Target, the O(6)-alkylguanine repair protein YbaZ from Micrococcales: MEDSSAGAAAAPSGRAPDDGPAPDRALEYLDEVLAVVERVPRGRATTYGVVAEAVAAVLGRGGPRQVGTVLARAGSGVPWWRVVNAAGSPPGHHLDRALDELRAEGCPLSADGLRVDLRRAGWEPWEDEPQGR

Starting design, a 92-residue minibinder: RRRELEEELERELSPEAREALRRFKRKMRELREELKRSGGGKSKEAKEIVDDFWIDYFWELVEIVKSESPELIDLLEEVFDEEFEEVIEVIF

Backbone model:
Amino acid sequence: MEDSSAGAAAAPSGRAPDDGPAPDRALEYLDEVLAVVERVPRGRATTYGVVAEAVAAVLGRGGPRQVGTVLARAGSGVPWWRVVNAAGSPPGHHLDRALDELRAEGCPLSADGLRVDLRRAGWEPWEDEPQGR
Amino acid sequence: RRRELEEELERELSPEAREALRRFKRKMRELREELKRSGGGKSKEAKEIVDDFWIDYFWELVEIVKSESPELIDLLEEVFDEEFEEVIEVIF
């Protein structure tokens, strides 16, 4: 897959692997969220909102809450610790684990070490370096 | 109806998952009261507060429940989408 949303934006295939009832739409959303999160580079981070925008550009639906739910349900195989809230905070019940992973990757953290420094570490999936933001 | 679905969840969940559910419900109530005191307001900040709450507390609940029965996660989402709509009425 191109690391852009362009390939899935038009849903040109129209065919999911299993084009059945409503659960297929949930699985489609789950797969797209995981695909975006897998692209976050080591030592970088993004937000639930940015992931949600990237997925919505492809599927036309979803928001930060739905991204968080996907990561809770199925995120163990992707770098879920690289996705934080708008303030840079990892999920509270996994805070220590997420910060340990981020430190091990050399991800810039805030002065108190409790949040990602998104000015330095931020990543957006539809472009390589959106520095003018 | 939501109450019936919540009672089904509590009956089916393990003690650990039930405690996580009670914690989530308590925090949802606290959030609702805080937003009412502040006047609610339709703002990006209020929406972020609600989203952060969901991610912080619902994630834990989902992880506990998914080890028992993944199909209960759909019921969880259905139940708490309705609760979230009530919070939205406070802030939107």

The site on the target comprises a helical stretch from Pro64 to Arg73, the nearby Tyr48 and Trp80, and loop residues from Asn85 to His94. The binder meets it with helices 3 and 4. All structures and binding outcomes here are computed from predicted complexes, not measured.

## Mutant 1: W54D/D74Q

With W54D/D74Q, the binder's predicted hold on the target loosens sharply. In the starting design, Trp54 on helix 3 lies against target Arg65 and hydrogen-bonds to target Thr69, while Asp74 on helix 4 forms a salt bridge with target Arg73. The mutant cannot be placed reliably, and either substitution could be responsible.

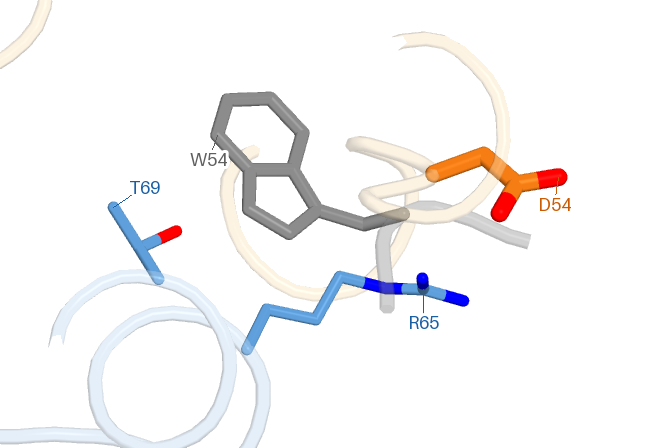
W54D beside target Arg65 and Thr69, with the old side chain gray, the new one orange and target residues blue. In every panel, a dashed line is a polar contact in that particular model; the text follows the consensus of the predictions, so the two can differ.

## Mutant 2: P70K

Predicted binding after P70K deteriorates. Neither proline nor lysine at this helix 4 position keeps a steady contact with the target, so the contacts do not explain the loss. Proline may help set the local backbone shape.

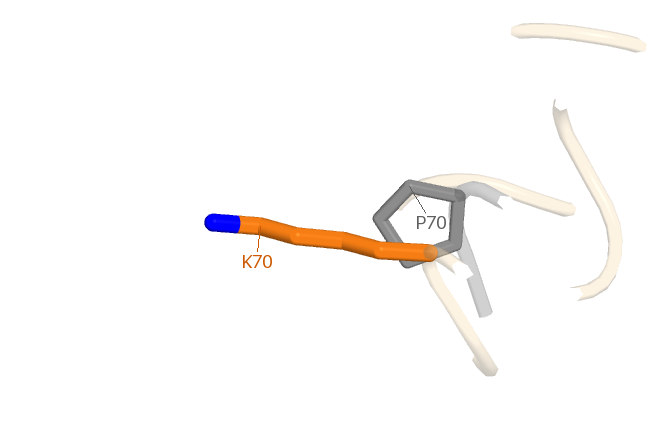
P70K, with the old binder laid onto the new pose and no target residue close enough to draw.

## Mutant 3: D51E/F58M

D51E/F58M gives a tighter predicted binder than the running best, and both helix 3 substitutions are carried forward. Glu51 keeps aspartate's contact with target Pro64 and salt bridge with target Arg65, while Met58, like phenylalanine, only grazes target Thr69. Binder Glu77 loses its salt bridge with target Arg73. The longer acid may reach Arg65 more comfortably, but neither substitution is tested alone.

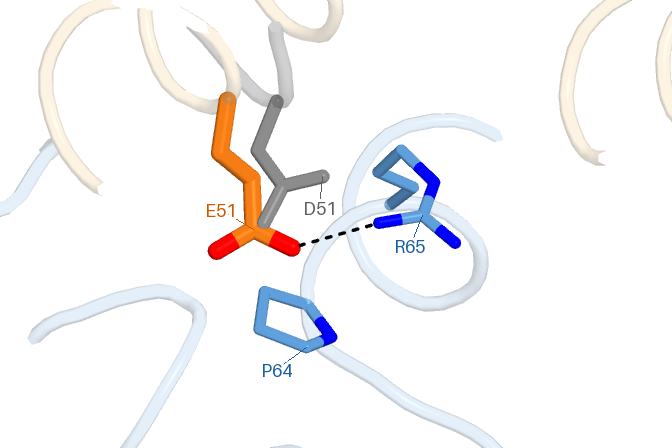
D51E beside target Pro64 and Arg65.

## Mutant 4: E63D

With E63D, the modelled hold tightens, and this mutant becomes the running best. On helix 3, Asp63 preserves glutamate's contact and hydrogen bond with target His94 and also rests against target His93. The shorter side chain seems to fit this loop better, even though binder Lys66 gives up its hydrogen bond to the backbone of target Arg73.

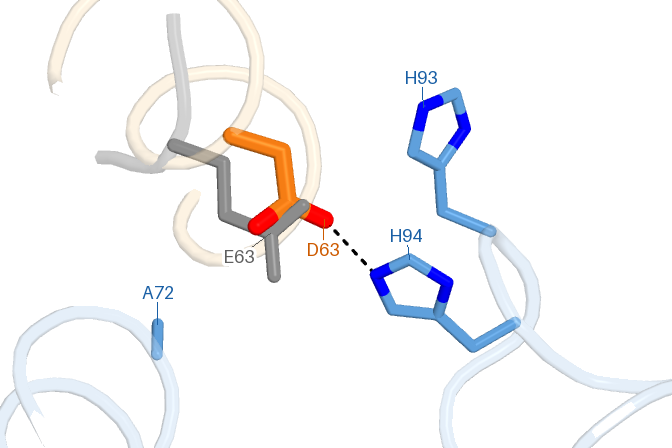
E63D with target Ala72, His93 and His94.

## Mutant 5: I73T/D74Y

Computed binding after I73T/D74Y deteriorates greatly. On helix 4, Ile73 leans on target Arg73 and Asp74 pairs with its charge. The new Thr73 has no lasting contact, and Tyr74 only brushes target Ala26. The binder shifts, and its Asp63 stops resting against target His94, suggesting that the grip on Arg73 helps position the whole interface.

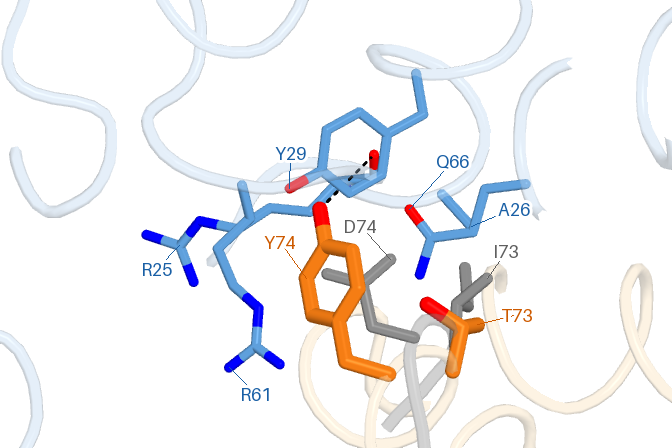
I73T/D74Y with target Arg25, Ala26, Tyr29, Arg61 and Gln66, the old binder laid onto the new pose.

## Mutant 6: W54I/D81K

W54I/D81K yields a far looser predicted binder than the running best. Both binder positions engage target Arg65 beforehand, Trp54 through its ring and Asp81, on helix 4, through a salt bridge. No dependable pose emerges afterward. Isoleucine offers less surface and lysine could repel the arginine, so both may contribute.

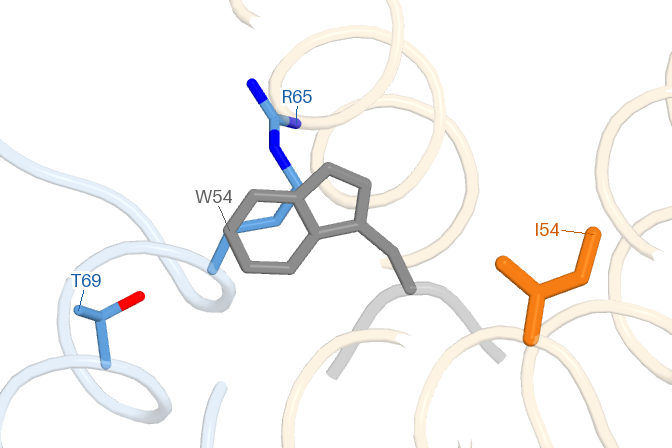
W54I near target Arg65 and Thr69, the mutant laid onto the earlier pose.

## Mutant 7: W59R/E60S

With W59R/E60S, the predicted hold loosens drastically. On helix 3, Trp59 nestles among target Tyr48, Leu71, Ala72, Trp80, Pro91 and His94, and Glu60 touches target His93. The mutant's placement is uncertain. Arginine probably suits this largely nonpolar pocket poorly, though its effect cannot be separated from that of serine.

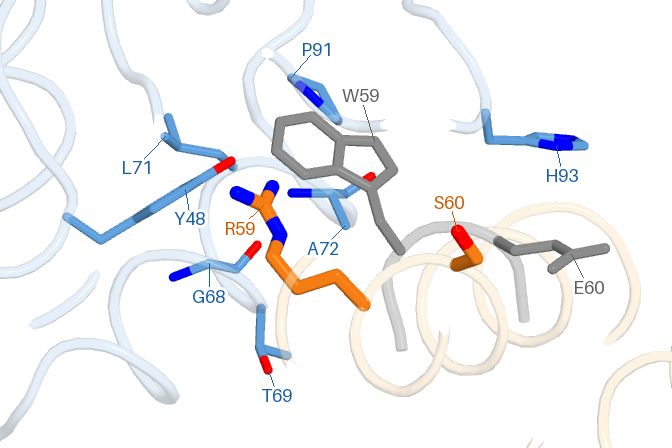
W59R/E60S laid onto the earlier pose, near target Tyr48, Leu71, Ala72, Pro91 and His93.

## Mutant 8: D74E/E77V

Modelled binding after D74E/E77V falls steeply. In the running best, Asp74 pairs with target Arg73, and its helix 4 neighbor Glu77 touches and hydrogen-bonds to target Thr69. The mutant has no trustworthy pose. Valine's side chain cannot make that hydrogen bond, and a longer acid at position 74 may misalign the salt bridge.

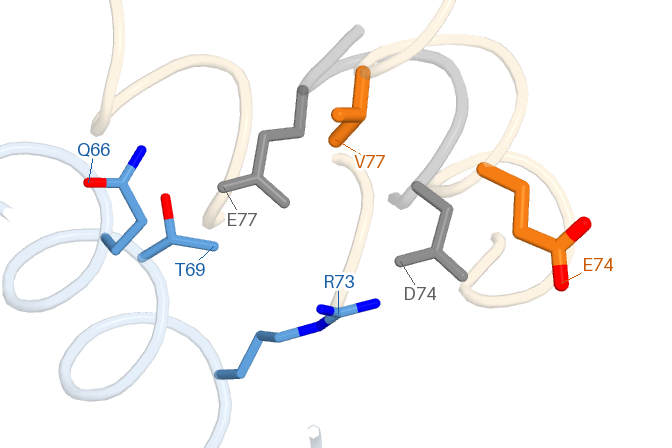
D74E/E77V laid onto the earlier pose, with target Gln66, Thr69 and Arg73.

## Mutant 9: W59Y

The substitution here is W59Y, and the result is a far looser predicted binder than the running best. Binder Trp59 fills the pocket around target Leu71, Trp80 and Pro91, whereas with tyrosine the complex cannot be modelled with confidence. Aromatic character alone seems insufficient, and the size and shape of the indole probably matter.

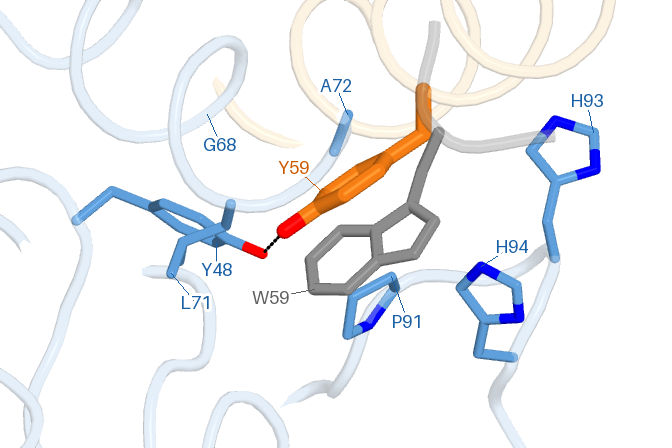
W59Y among target Tyr48, Leu71, Ala72, Pro91, His93 and His94.

## Mutant 10: E7R/E51D

With E7R/E51D, the computed hold weakens greatly. Position 7, on helix 1, has no steady target contact with either residue. Binder Glu51 lies along target Arg65 and pairs with its charge, but Asp51 reaches only target Pro64. Binder Glu77 regains its salt bridge with target Arg73. The contacts point to the shorter acid as the problem, although E7R is not ruled out.

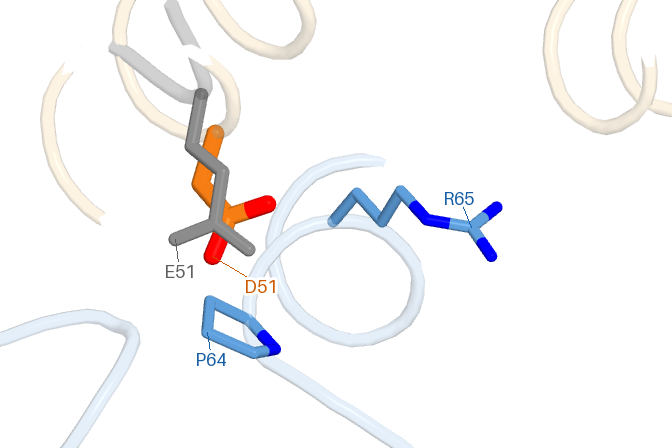
E51D beside target Pro64 and Arg65.

## Mutant 11: D56H/W59V

Predicted binding after D56H/W59V deteriorates severely. On helix 3, Asp56 hydrogen-bonds to the backbone of target Gly92, next to the pocket that holds binder Trp59. The mutant finds no convincing placement. Valine would likely leave much of the pocket empty, and histidine may not preserve the backbone bond.

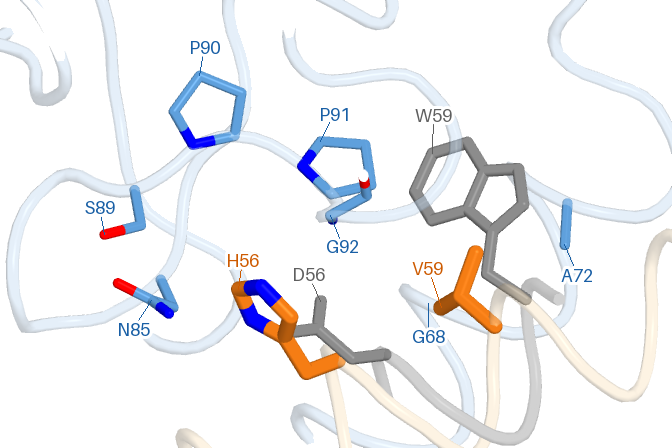
D56H/W59V laid onto the earlier pose, near target Ala72, Asn85, Pro91 and Gly92.

## Mutant 12: F53I/D81N

F53I/D81N produces a tighter predicted binder than the running best, and both substitutions are kept. Position 53, on helix 3, makes no stable target contact before or after. Binder Asn81 replaces aspartate's salt bridge to target Arg65 with a hydrogen bond, and binder Met58 now settles against target Thr69. A neutral partner appears sufficient at position 81, but the gain could also come from Ile53 adjusting the binder's own packing.

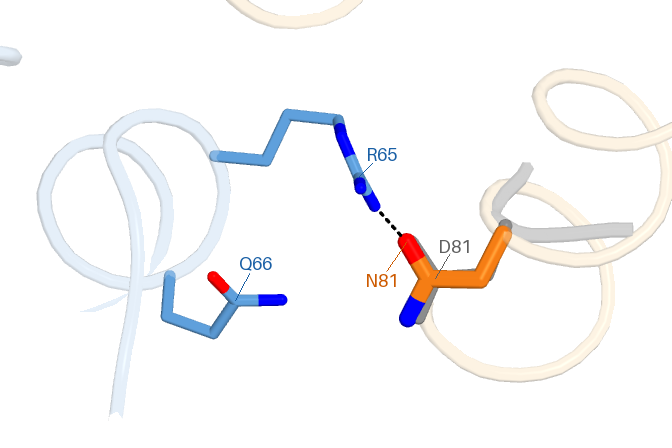
D81N beside target Arg65 and Gln66.

## Mutant 13: W54F/W59Y

With W54F/W59Y, the modelled hold loosens markedly. Binder Phe54 still meets target Arg65, but binder Glu51 no longer lies against it. Tyr59 keeps target Leu71, Ala72 and Pro91 and adds His93, while losing tryptophan's hydrogen bond to target Tyr48 and its contacts with Trp80 and His94. New links from binder Asp63 to target His93 and binder Lys66 to target Arg73 apparently cannot offset the smaller rings.

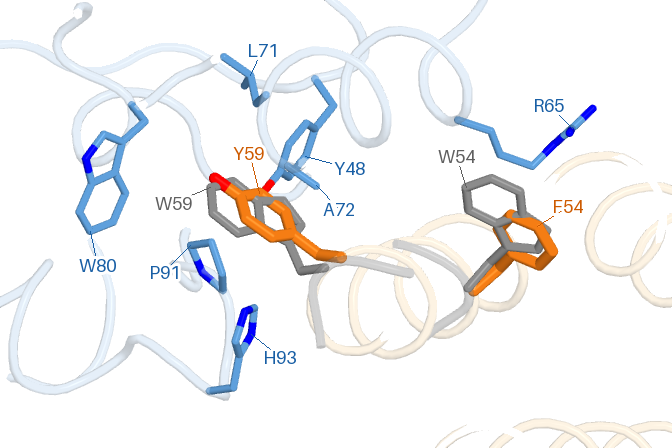
W54F/W59Y with target Tyr48, Arg65, Leu71, Ala72, Trp80, Pro91 and His93.

## Mutant 14: W59Y

Computed binding after W59Y, now in the design carrying F53I/D81N, deteriorates. Tyrosine occupies the pocket and touches target His93, but lacks tryptophan's contacts with target Tyr48, Trp80 and His94. Binder Met58 also leaves target Thr69. The binder's added Asp63 and Lys66 contacts recur, and its Glu85 pairs with target Arg65, yet filling the pocket seems to matter more.

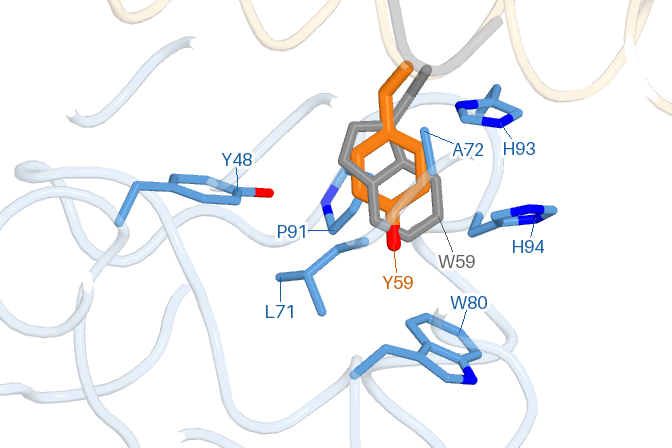
W59Y among target Tyr48, Leu71, Ala72, Trp80, Pro91, His93 and His94.

## Mutant 15: W54F/I91L

W54F/I91L gives a much looser predicted binder than the running best. Position 91, on helix 4, has no steady target contact either way, and Phe54 rests on target Arg65 as tryptophan does. Binder Met58 gains contact with target Gly68, and binder Glu77 pairs with target Arg73, so the contacts leave the loss unexplained.

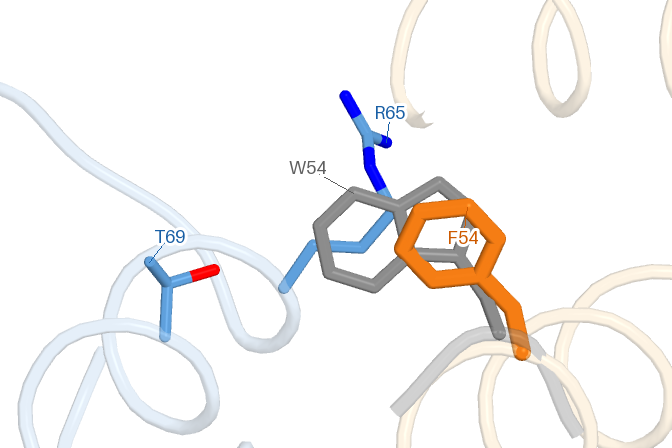
W54F beside target Arg65 and Thr69.

## Mutant 16: W54F

With W54F alone, the predicted hold loosens sharply, so this substitution could account for the previous result. Contact with target Arg65 persists, while binder Glu48 gains contact with target Ala86 and binder Glu77 bridges to target Arg73. These contacts show no obvious defect. Tryptophan's broader, more electron-rich ring may simply be the better partner for arginine.

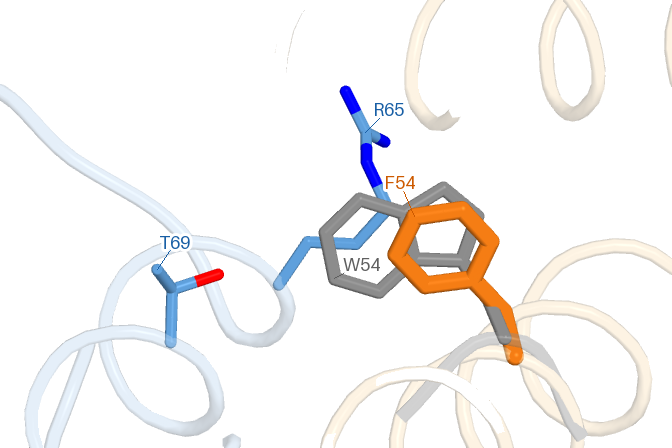
W54F with target Arg65 and Thr69.

## Mutant 17: E48Q/W54F

Modelled binding after E48Q/W54F worsens greatly. On helix 3, Gln48 sits against target Ala86, which glutamate only skims, and Phe54 stays on target Arg65. Binder Met58 gains contact with target Gly68, as do binder Trp59 and Asp63 with target His93. These additions do not appear to make up for losing Trp54.

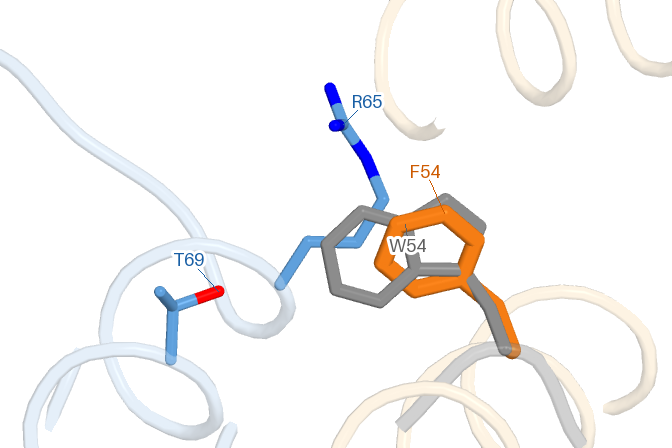
W54F near target Arg65 and Thr69.

## Mutant 18: M58Q/K66W

M58Q/K66W, both on helix 3, results in a far looser predicted binder than the running best. Gln58 trades methionine's packing against target Thr69 for hydrogen bonds to that residue and the backbone of target Arg65. Trp66 drops lysine's bond to the backbone of target Ala72, instead touching target Arg73 and bonding to its backbone. Binder Asp74 loses its salt bridge there, perhaps crowded by the ring, and binder Glu51 stops lying against Arg65. Either substitution may be at fault.

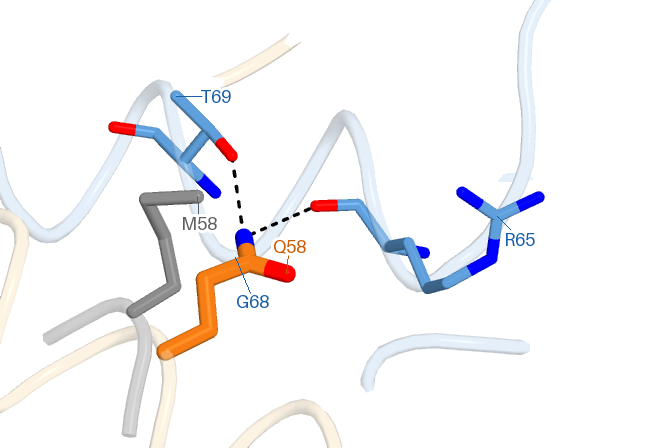
M58Q with target Arg65, Gly68 and Thr69.

## Mutant 19: I55F/E77K

With I55F/E77K, the computed hold weakens drastically. Ile55 on helix 3 fits among target Tyr48, Pro64 and Arg65, and binder Glu77 hydrogen-bonds to target Thr69. No reliable complex is predicted for the mutant. Phenylalanine may be too bulky, and lysine would bring positive charge near target Arg73.

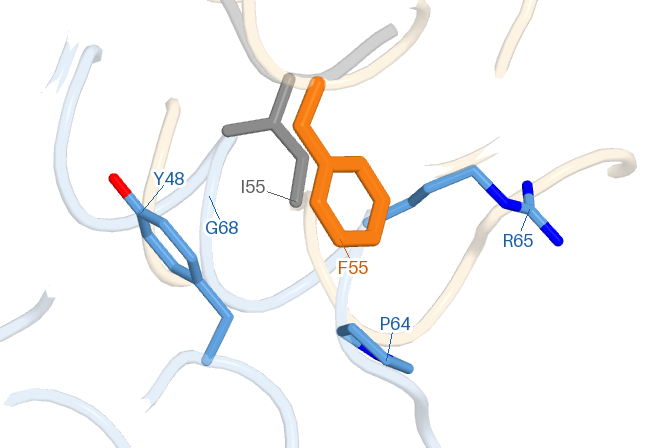
I55F laid onto the earlier pose, with target Tyr48, Pro64, Arg65 and Gly68.

## The final design and what the predictions favor

The best design overall is mutant 12, which carries D51E/F53I/F58M/E63D/D81N. Its interface is modelled with confidence, and it is predicted to bind far better than the starting design.

Final sequence: RRRELEEELERELSPEAREALRRFKRKMRELREELKRSGGGKSKEAKEIVEDIWIDYMWELVDIVKSESPELIDLLEEVFNEEFEEVIEVIF

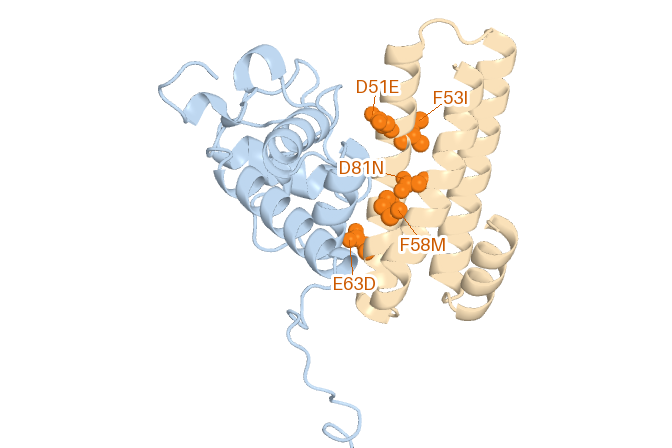
The whole final complex, with the target pale blue, the binder pale orange and side chains that differ from the start as orange spheres.

The predictions most clearly favor tryptophan at binder positions 54 and 59. Trp54 covers target Arg65, while Trp59 fills the pocket of target Leu71, Ala72, Trp80, Pro91 and His94 and hydrogen-bonds to Tyr48. Single substitutions also support the short acid Asp63 against target His93 and His94, and proline over lysine at binder position 70.

The remaining preferences rest on paired substitutions and modelled contacts, so they are less certain. Around target Arg65, the predictions favor the long acid Glu51, the polar Asn81 and the nonpolar Ile55 and Phe84. Target Arg73 takes a salt bridge from binder Asp74, with binder Val62 and Ile73 alongside. Binder Met58 and Glu77 meet target Thr69, and binder Asp56 and Lys66 hydrogen-bond to the target's backbone.

They argue against smaller side chains at 54 or 59, even aromatic ones, against swapping acids for lysine near the target's arginines, and against giving up the contacts with target Arg73. Extra contacts elsewhere are not expected to compensate for losing either tryptophan.